# A minibinder for a bacterial ABC transporter domain

The target is a bacterial protein containing an ABC transporter domain. Its binding site spans helices, loops and a stretch of strand, with aromatic and aliphatic side chains lying among charged ones.

Target sequence: MIECKDIVKTYKNGEMETVALKGVTFTIKNGEFVAIMGPSGSGKSTLMHIIGCLDAPSSGTYRLDGHDVSKLSDDELADIRNRKIGFVFQTFNLLPRATVLRNVSLPLVYAGMGSEKREKAAAAALSAAAFPEKFWQHLPNQLSGGMTQRVAIARALVNDPSLILADEPTGNLDTQTGEMVLDTFQRLHTEQKRTIVLITHEVYVAEHAERIIQIKDGGIVGDDTVKHRRMANHHNFK

Starting binder, 71 residues: RAAEVLEELDDIIDAVEADPSLGIRVKRSSYRKDGRPYYRFEITYPDGSVLDIVLKVTPNGVIPLTRIPYR

This is the structural model for those sequences.
């Protein structure tokens, strides 16, 4: 559950001060699939960083799962990130000399989990991301871009987060490959009731969510249910 | 527990550094803050993106403070 009230974010860049968010207010309930949409410079990346606990707001209140996280220290924010938020970025940033299974298990290595439990959890996360078992022992350079992004999705799932936060997750992919990734998010939402926030500048991508929040010039200018939701084709493997 | 986590990560990153055809640069550093050791692995990919792994060492293991400085 995401609750933002009057979120302001100001950056100082040398002598200049930029107001990236001008007091945004919204809520996202558990089990929602929401797209945050806006043009370059709208503040959508800034909002993603605040929701993701990668940065703190300059003012306003952010509550995550009923917990006020607006004023936490960097160490406390890192703990929240590691326990509650799964990230999917436009770039995959997998370790190329580790197998798929080992890449997905990395967050559990950091948590100090034993190898047997890690492997079981990583396998479950890969299955949830619809990643074929025959590729679990492959290296990332043996995968297509769409398969590589599903490994990144599985890595985001492995700590059982309360929020999946995806920043332009199909931005490096062609349309067909991007639909495989969008199908994965839709299945996580529909079949597993995952809470998903997806940031994009593309209307086509945003229409795969059930709700679109539009941001422009640091403010929310729309918040609407998607009436004719696009459903990614999931016969790619059938 | 901390030693096991660091050794496992070192092994993976050593394999990356040993293959120059990957075009990946690795910076390793360590520092102390408030009496506790910190280890940082900064991995720069050929496309310019960075995976920045920061681990705070505690008696019970490590706390990942990984900042994701992606654009």
């Amino acid at each position: 559950m995401i609750e933002c009230k009057d979120i302001v974010k100001t950056y100082k860049n040398g002598e200049m001060e930029t107001v990236a968010l001008k007091g945004v207010t919204f809520t996202i309930k558990n089990g929602e699939f929401v797209a945050i949409m806006g043009p370059s410079g709208s503040g959508k990346s800034t909002l993603m960083h605040i929701i993701g606990c990668l940065d703190a707001p300059s003012s306003g209140t952010y509550r995550l799962d009923g917990h006020d996280v607006s004023k936490l220290s960097d160490d406390e924010l890192a703990d929240i990130r590691n326990r509650k938020i799964g990230f999917v970025f436009q770039t995959f940033n997998l370790l190329p000399r580790a197998t798929v299974l080992r890449n997905v298990s990395l967050p559990l290595v950091y948590a100090g989990m034993g190898s047997e439990k890690r492997e079981k959890a990583a396998a479950a996360a890969l299955s949830a991301a619809a990643f074929p078992e025959k590729f679990w022992q492959h290296l990332p350079n043996q995968l297509s871009g769409g398969m590589t992004q599903r490994v990144a999705i599985a890595r985001a799932l492995v700590n059982d987060p309360s929020l999946i936060l995806a920043d332009e997750p199909t931005g490096n992919l062609d349309t067909q490959t991007g639909e495989m990734v969008l199908d994965t998010f839709q299945r996580l939402h529909t079949e597993q009731k995952r809470t998903i926030v997806l940031i994009t500048h593309e209307v086509y991508v945003a229409e795969h969510a059930e709700r679109i929040i539009q941001i422009k010039d640091g403010g929310i200018v729309g918040d609407d249910t998607v009436k004719h939701r696009r459903m990614a084709n999931h016969h790619n493997f059938k | 527990r901390a030693a096991e986590v660091l050794e496992e990560l070192d092994d993976i990153i050593d394999a990356v550094e040993a293959d120059p055809s990957l075009g990946i640069r690795v910076k390793r550093s360590s520092y102390r803050k408030d009496g506790r050791p910190y280890y940082r692995f900064e991995i720069t990919y050929p496309d310019g993106s960075v995976l920045d792994i920061v681990l705070k060492v505690t008696p019970n293991g490590v706390i990942p403070l990984t900042r994701i400085p992606y654009r």

All structures and binding outcomes here are predicted by computation, and none comes from an experiment. Each step mutates the binder and is compared with the parent, the best design up to that point.

## 1. Leu51Phe

Leu51, in the binder's third strand, grazes target Asn93 and Leu95. Phenylalanine brings a predicted loss and is discarded. The complex cannot be modelled reliably, so the cause is uncertain, though the ring may fit poorly in this particular parent.

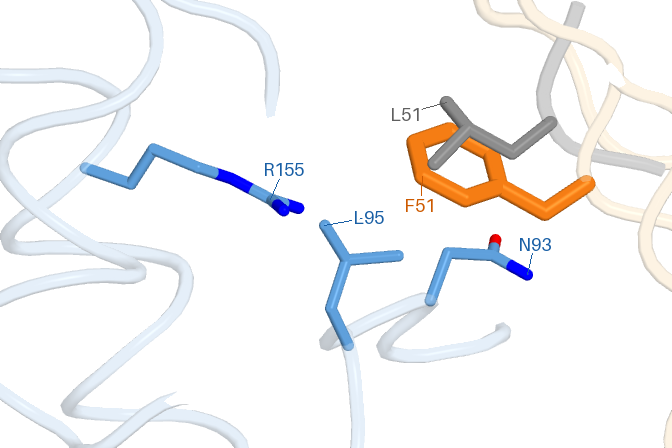
Leu51Phe near target Asn93, Leu95 and Arg155, with the old side chain gray, the new one orange and target residues blue. These views use one predicted model apiece and draw its polar contacts as dashes; the discussion ignores those that don't recur across predictions.

## 2. Leu55Ile

Further along that strand, Leu55 rests against target Tyr110. Isoleucine scores about the same, and the parent stays. The new residue also meets Tyr110, while binder Val16 picks up target Leu95. Either aliphatic isomer appears able to cover the aromatic ring.

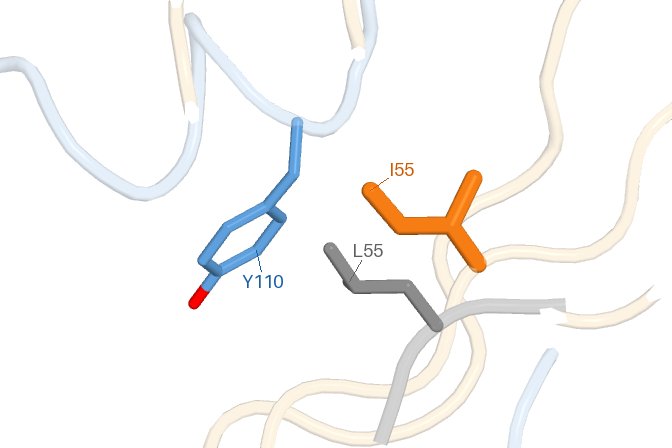
Leu55Ile beside target Tyr110.

## 3. Glu8Phe/Leu9Met

In the binder's helix, Glu8 forms salt bridges with target Arg102 and Arg118 and leans on Val109, while Leu9 brushes target Tyr110. The double mutant is far inferior by the score and is dropped. No dependable binding mode emerges. A bulky ring beside the arginines or a longer side chain at position 9 could disturb the helix's fit, but their effects cannot be separated.

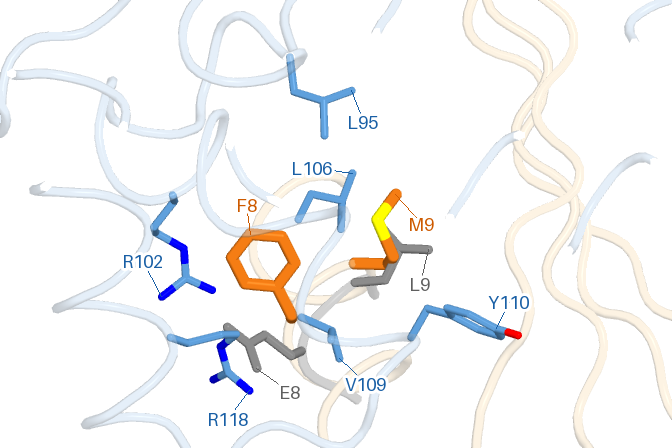
Glu8Phe/Leu9Met among target Arg102, Val109, Tyr110 and Arg118.

## 4. Ile43Ala/Val62Ile

Ile43, in the second strand, lightly touches target Leu95, and Val62, in the fourth, lies against target Tyr110. A large predicted loss follows, so neither mutation is kept. The binder's placement becomes uncertain. Alanine may leave a cavity, or isoleucine's extra carbon may crowd the tyrosine.

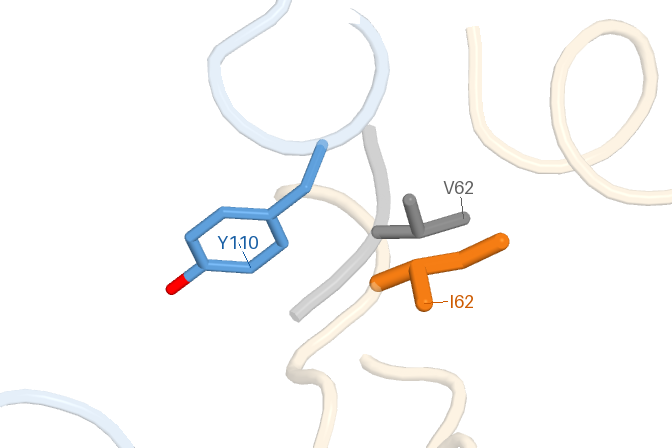
Val62Ile next to target Tyr110.

## 5. Tyr45His

Tyr45, in the second strand, lies over target Asn93 and Leu94 and hydrogen bonds to the Leu94 backbone. Histidine is far inferior by the score, and tyrosine stays. There is no trustworthy model of this complex, but the shorter side chain probably cannot reproduce tyrosine's combination of ring packing and reach to the backbone.

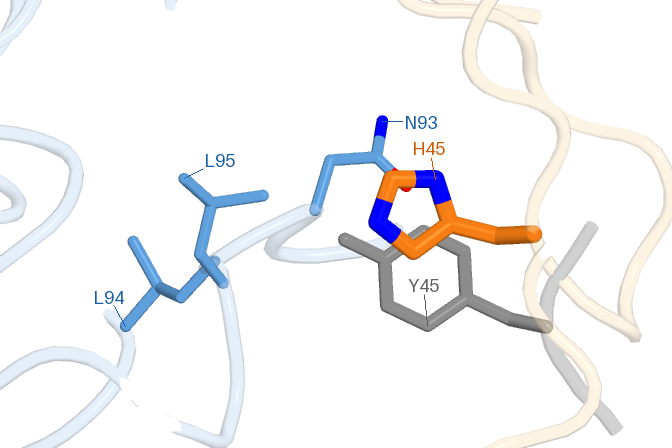
Tyr45His with target Asn93, Leu94 and Leu95.

## 6. Ile68Pro

Ile68, in the binder's C-terminal loop, sits against target Leu54, Phe87 and Phe89. Proline yields a predicted gain and joins the parent. It contacts Leu54 and Phe89, so added packing does not explain the result. Its ring restricts the backbone and may steady the loop while still offering a nonpolar surface to this hydrophobic patch.

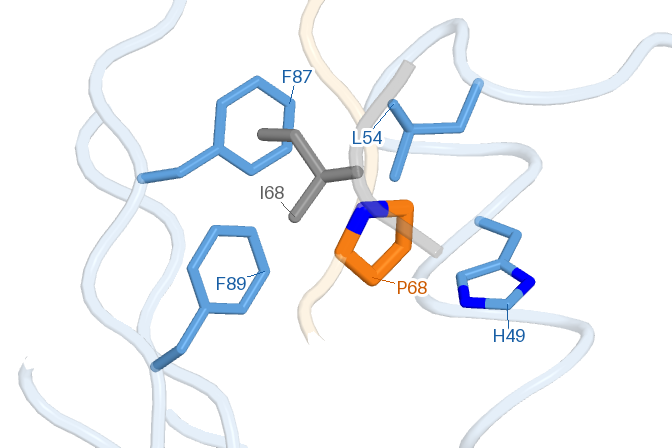
Ile68Pro near target His49, Leu54, Phe87 and Phe89.

## 7. Tyr39Arg

Tyr39, in the second strand, has no persistent contact with the target. With arginine the score is essentially unchanged, and the parent is retained. Arg39 also stays clear of the target, although binder Val62 gains contact with target Tyr110. Lying outside the interface probably makes this position tolerant.

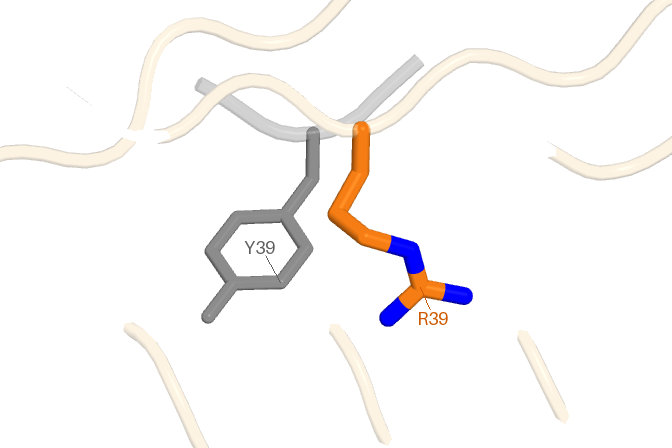
Tyr39Arg, with no target residue near enough to draw.

## 8. Arg1Met/Ile12Leu/Tyr45Met

The N-terminal Arg1 hydrogen bonds to the backbone of target Ala111 and touches Gly112. Helical Ile12 meets target Leu95 and Arg102, and Tyr45 engages target Asn93 and the Leu94 backbone. The combination is inferior by the score and is set aside.

Leu12 keeps both partners, but Met1 makes no lasting contact, Met45 only skims Leu94, and binder Leu51 leaves Asn93. The missing hydrogen bonds are a plausible cause, although no mutation is tested alone.

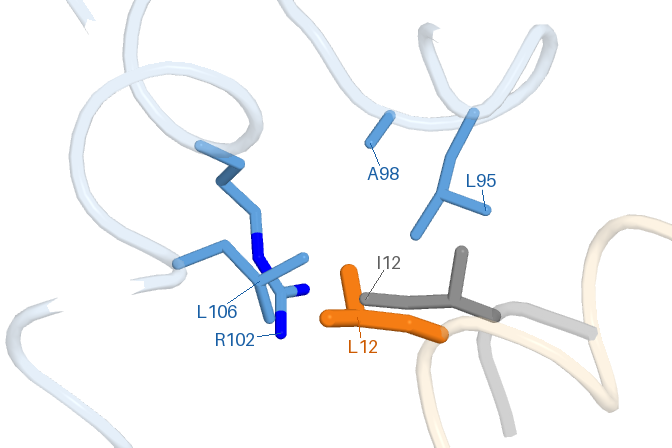
Ile12Leu among target Leu95, Ala98, Arg102 and Leu106.

## 9. Ala15Pro

Ala15, late in the helix, touches target Arg97. The proline variant is superior by the score and becomes the parent.

Pro15 still touches Arg97, and the differences lie elsewhere. Binder Leu9 gains target Tyr110, while binder Lys33 and Tyr38 reach target Asp75, by a salt bridge and by packing respectively. Binder Ile12, Val16 and Ser49 lose their respective contacts with target Leu95, Pro96 and Thr91. Proline often distorts helices, and here it may shift how the whole binder sits.

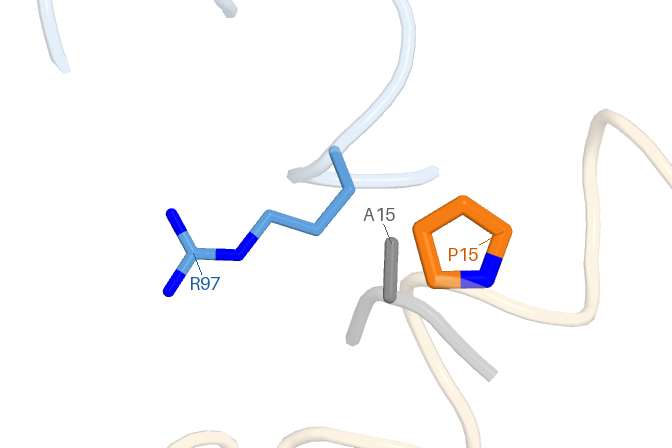
Ala15Pro beside target Arg97.

## 10. Glu8Lys

Glu8 pairs with target Arg102 and Arg118 and contacts Val109. Reversing its charge leaves the score about level, and the mutation is not adopted. Lys8 places a positive charge near Arg118, binder Ile12 loses Arg102, and binder Pro64 loses a backbone hydrogen bond to target Asn82. These changes look unfavorable and do not explain the tie. The salt bridges may contribute little, as is common for ion pairs exposed to water.

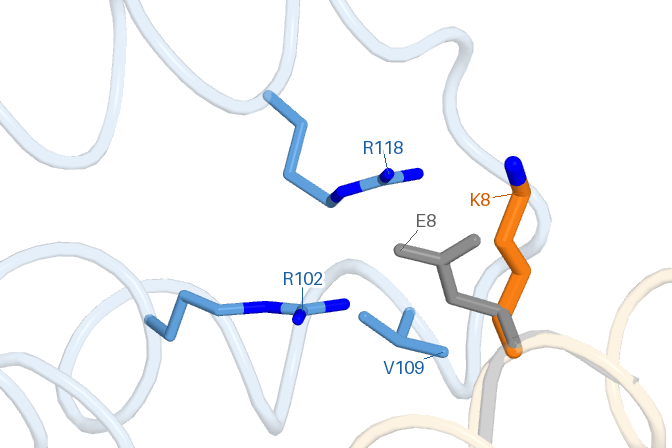
Glu8Lys with target Arg102, Val109 and Arg118.

## 11. Val5Thr/Glu8Asp

Early in the helix, Val5 lies against target Tyr110, and Glu8 bridges target Arg102 and Arg118. Together the mutations produce a predicted gain, and both carry forward. Thr5, similar to valine in shape but more polar, keeps the Tyr110 contact. The shorter Asp8 pairs only with Arg118. The bridge to Arg102 thus seems dispensable, but the contacts reveal neither why the design improves nor which mutation is responsible.

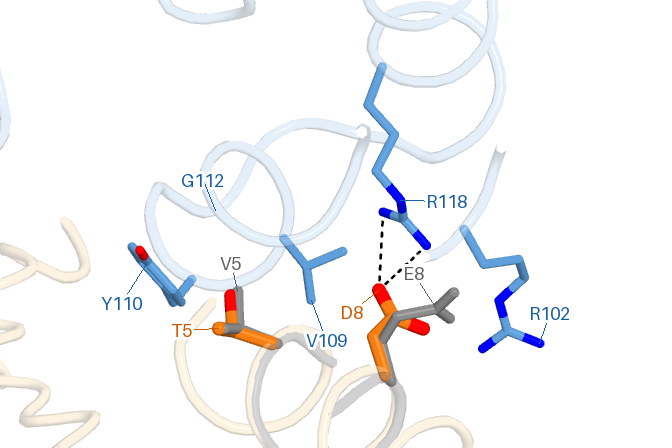
Val5Thr/Glu8Asp near target Arg102, Val109, Tyr110 and Arg118.

## 12. Ile12Asn/Ile24Asp/Pro64Lys

Ile12 now nestles against target Arg102, Leu106 and Val109, and loop residue Ile24 covers target Pro96. Pro64, in the fourth strand, contacts target Asn82, Tyr110 and Ala111, with a backbone hydrogen bond to Asn82. The predicted loss is large, and the parent stands. No convincing complex is found. Placing polar or charged groups at three nonpolar contacts probably makes burial costly, though the share of each is unknown.

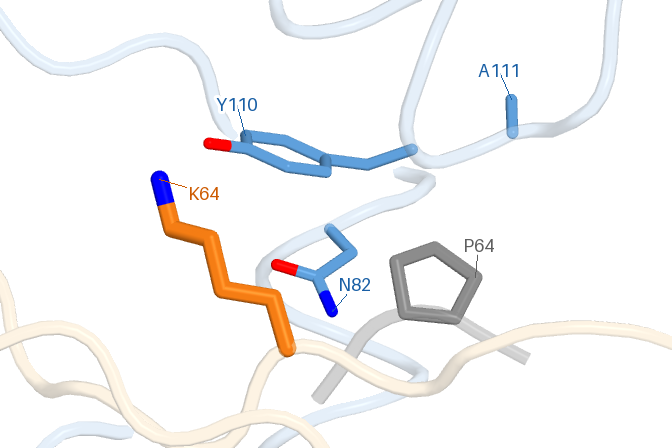
Pro64Lys with target Asn82, Tyr110 and Ala111.

## 13. Tyr38Trp/Asp47Gln/Leu65Asn

Tyr38, in the second strand, hydrogen bonds to target Asp75, and loop residue Asp47 grazes target Thr91. Leu65, in the C-terminal loop, lies across target Asp75, Ala78 and Asp79, its backbone bonding to Arg81. This variant is far inferior by the score and is rejected.

Gln47 packs against Thr91 and hydrogen bonds to target Asn93, but Trp38 scarcely reaches Asp75. Asn65 bonds to Asp75 and retains Ala78 while losing Asp79 and Arg81. Binder Lys33, Ile63 and Thr66 also lose links to target Asp75, Asp79 and Asn82, respectively. A looser hold on this target helix likely outweighs the new bonds.

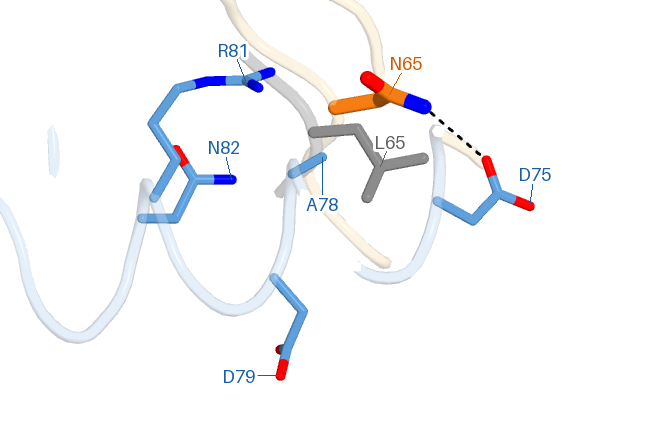
Leu65Asn beside target Asp75, Ala78, Asp79, Arg81 and Asn82.

## 14. Ala3Glu/Leu51Phe/Tyr70Met

Helical Ala3 makes no steady target contact, and Leu51 now just reaches target Leu106. Tyr70, near the C-terminus, contacts target Met48, His49 and Phe89, hydrogen bonding to His49. The result is a predicted gain, and all three mutations enter the parent.

Glu3 stays off the interface, Phe51 packs against target Leu106 and Tyr110, and flexible Met70 settles on target His49, Leu54 and Phe89. Better hydrophobic packing is a reasonable inference, without credit to any one mutation. Leu51Phe alone is a loss in step 1, so either its surroundings now suit it or its companions compensate.

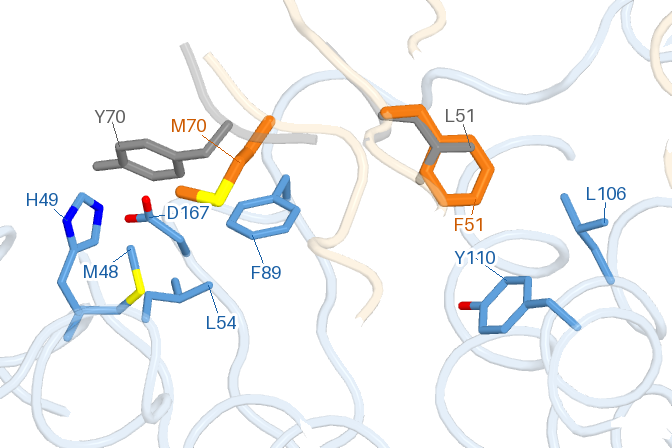
Leu51Phe/Tyr70Met with target His49, Leu54, Phe89, Leu106 and Tyr110.

## 15. Leu65Val

Leu65 spans target Asp75, Ala78 and Asp79 and makes a backbone hydrogen bond to Arg81. Valine causes a large predicted loss and is not kept. It barely reaches Ala78 and Arg81. Binder Lys56 replaces Lys33 as the partner of Asp75 and Phe51 gains target Asn93, but binder Leu9 and Ile12 lose target Tyr110 and Val109, respectively. Hydrophobicity alone seems insufficient here: leucine's length and shape probably help seat the binder.

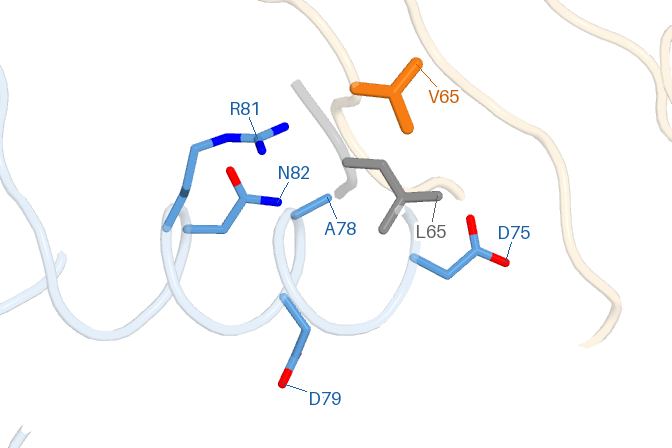
Leu65Val near target Asp75, Ala78, Asp79 and Arg81.

## 16. Ile63Val

Ile63, in the fourth strand, rests on target Asp79. Shortening it to valine makes no appreciable difference to the score, so isoleucine remains. Val63 preserves the contact, suggesting that the extra carbon adds little.

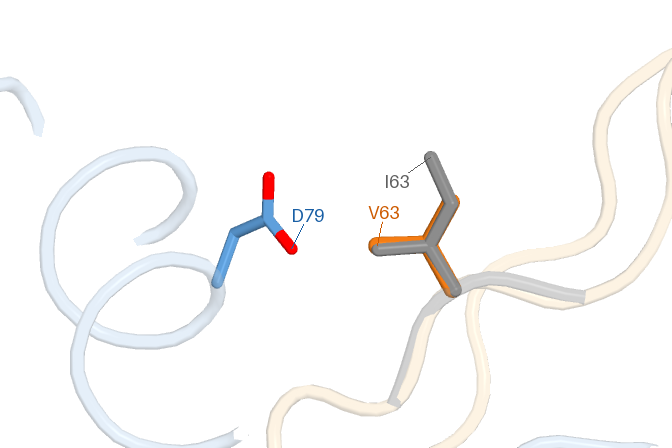
Ile63Val next to target Asp79.

## 17. Ile43Met/Met70Ile

Ile43 packs against target Leu95, and Met70 against target His49, Leu54 and Phe89. The pair is inferior by the score, leaving the parent in place. Met43 keeps Leu95, whereas Ile70 retains only Phe89. Binder Pro69 gains Phe89, but binder Phe51 loses target Tyr110. The shorter reach of branched isoleucine may be responsible, though Met43 could contribute.

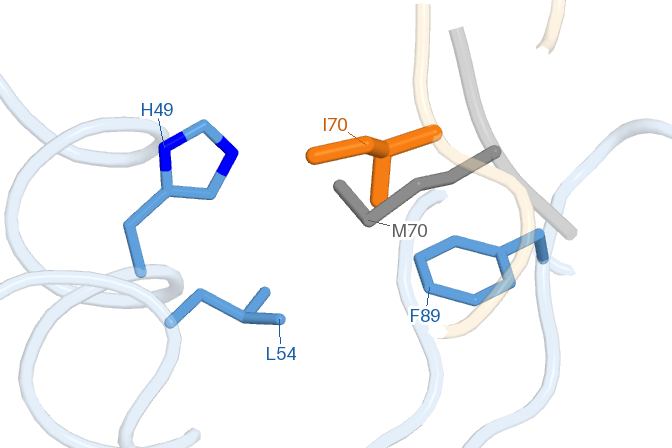
Met70Ile with target His49, Leu54 and Phe89.

## What the target wants from a binder

The best design comes from step 14 and carries Ala3Glu/Val5Thr/Glu8Asp/Ala15Pro/Leu51Phe/Ile68Pro/Tyr70Met. It is far superior to the start by the score, and its interface is predicted with confidence.

Final binder: RAEETLEDLDDIIDPVEADPSLGIRVKRSSYRKDGRPYYRFEITYPDGSVFDIVLKVTPNGVIPLTRPPMR

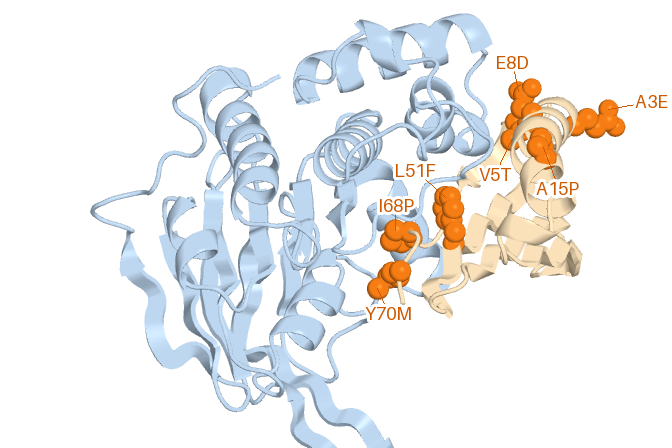
The final complex, with the target pale blue, the binder pale orange and side chains that differ from the start as orange spheres.

The predictions favor largely nonpolar cover for target Leu106, Val109 and Tyr110, supplied by binder Thr5, Leu9, Ile12, Phe51, Ile53, Leu55 and Pro64. Along the target loop from Asn93 to Arg97, they favor tyrosine at binder position 45, bonding to the backbone, with binder Val16, Leu22, Ile24 and Ile43 packed along the same loop.

At the target helix from Asp75 to Asn82, the preferred arrangement is leucine at binder position 65, backbone hydrogen bonds from positions 64 to 66, and binder Lys33 and Tyr38 engaging Asp75. Binder Pro68 and Met70 cover the patch around target Leu54 and Phe89. The prolines at 15 and 68 each give a predicted gain on their own.

The predictions tolerate charge reversal at binder position 8, arginine at 39 and conservative swaps at 55 and 63. They argue against histidine at 45 and valine at 65. Less certainly, because the evidence comes from combined mutations, they also disfavor isoleucine at 70 and polar or charged replacements at 12, 24 and 64.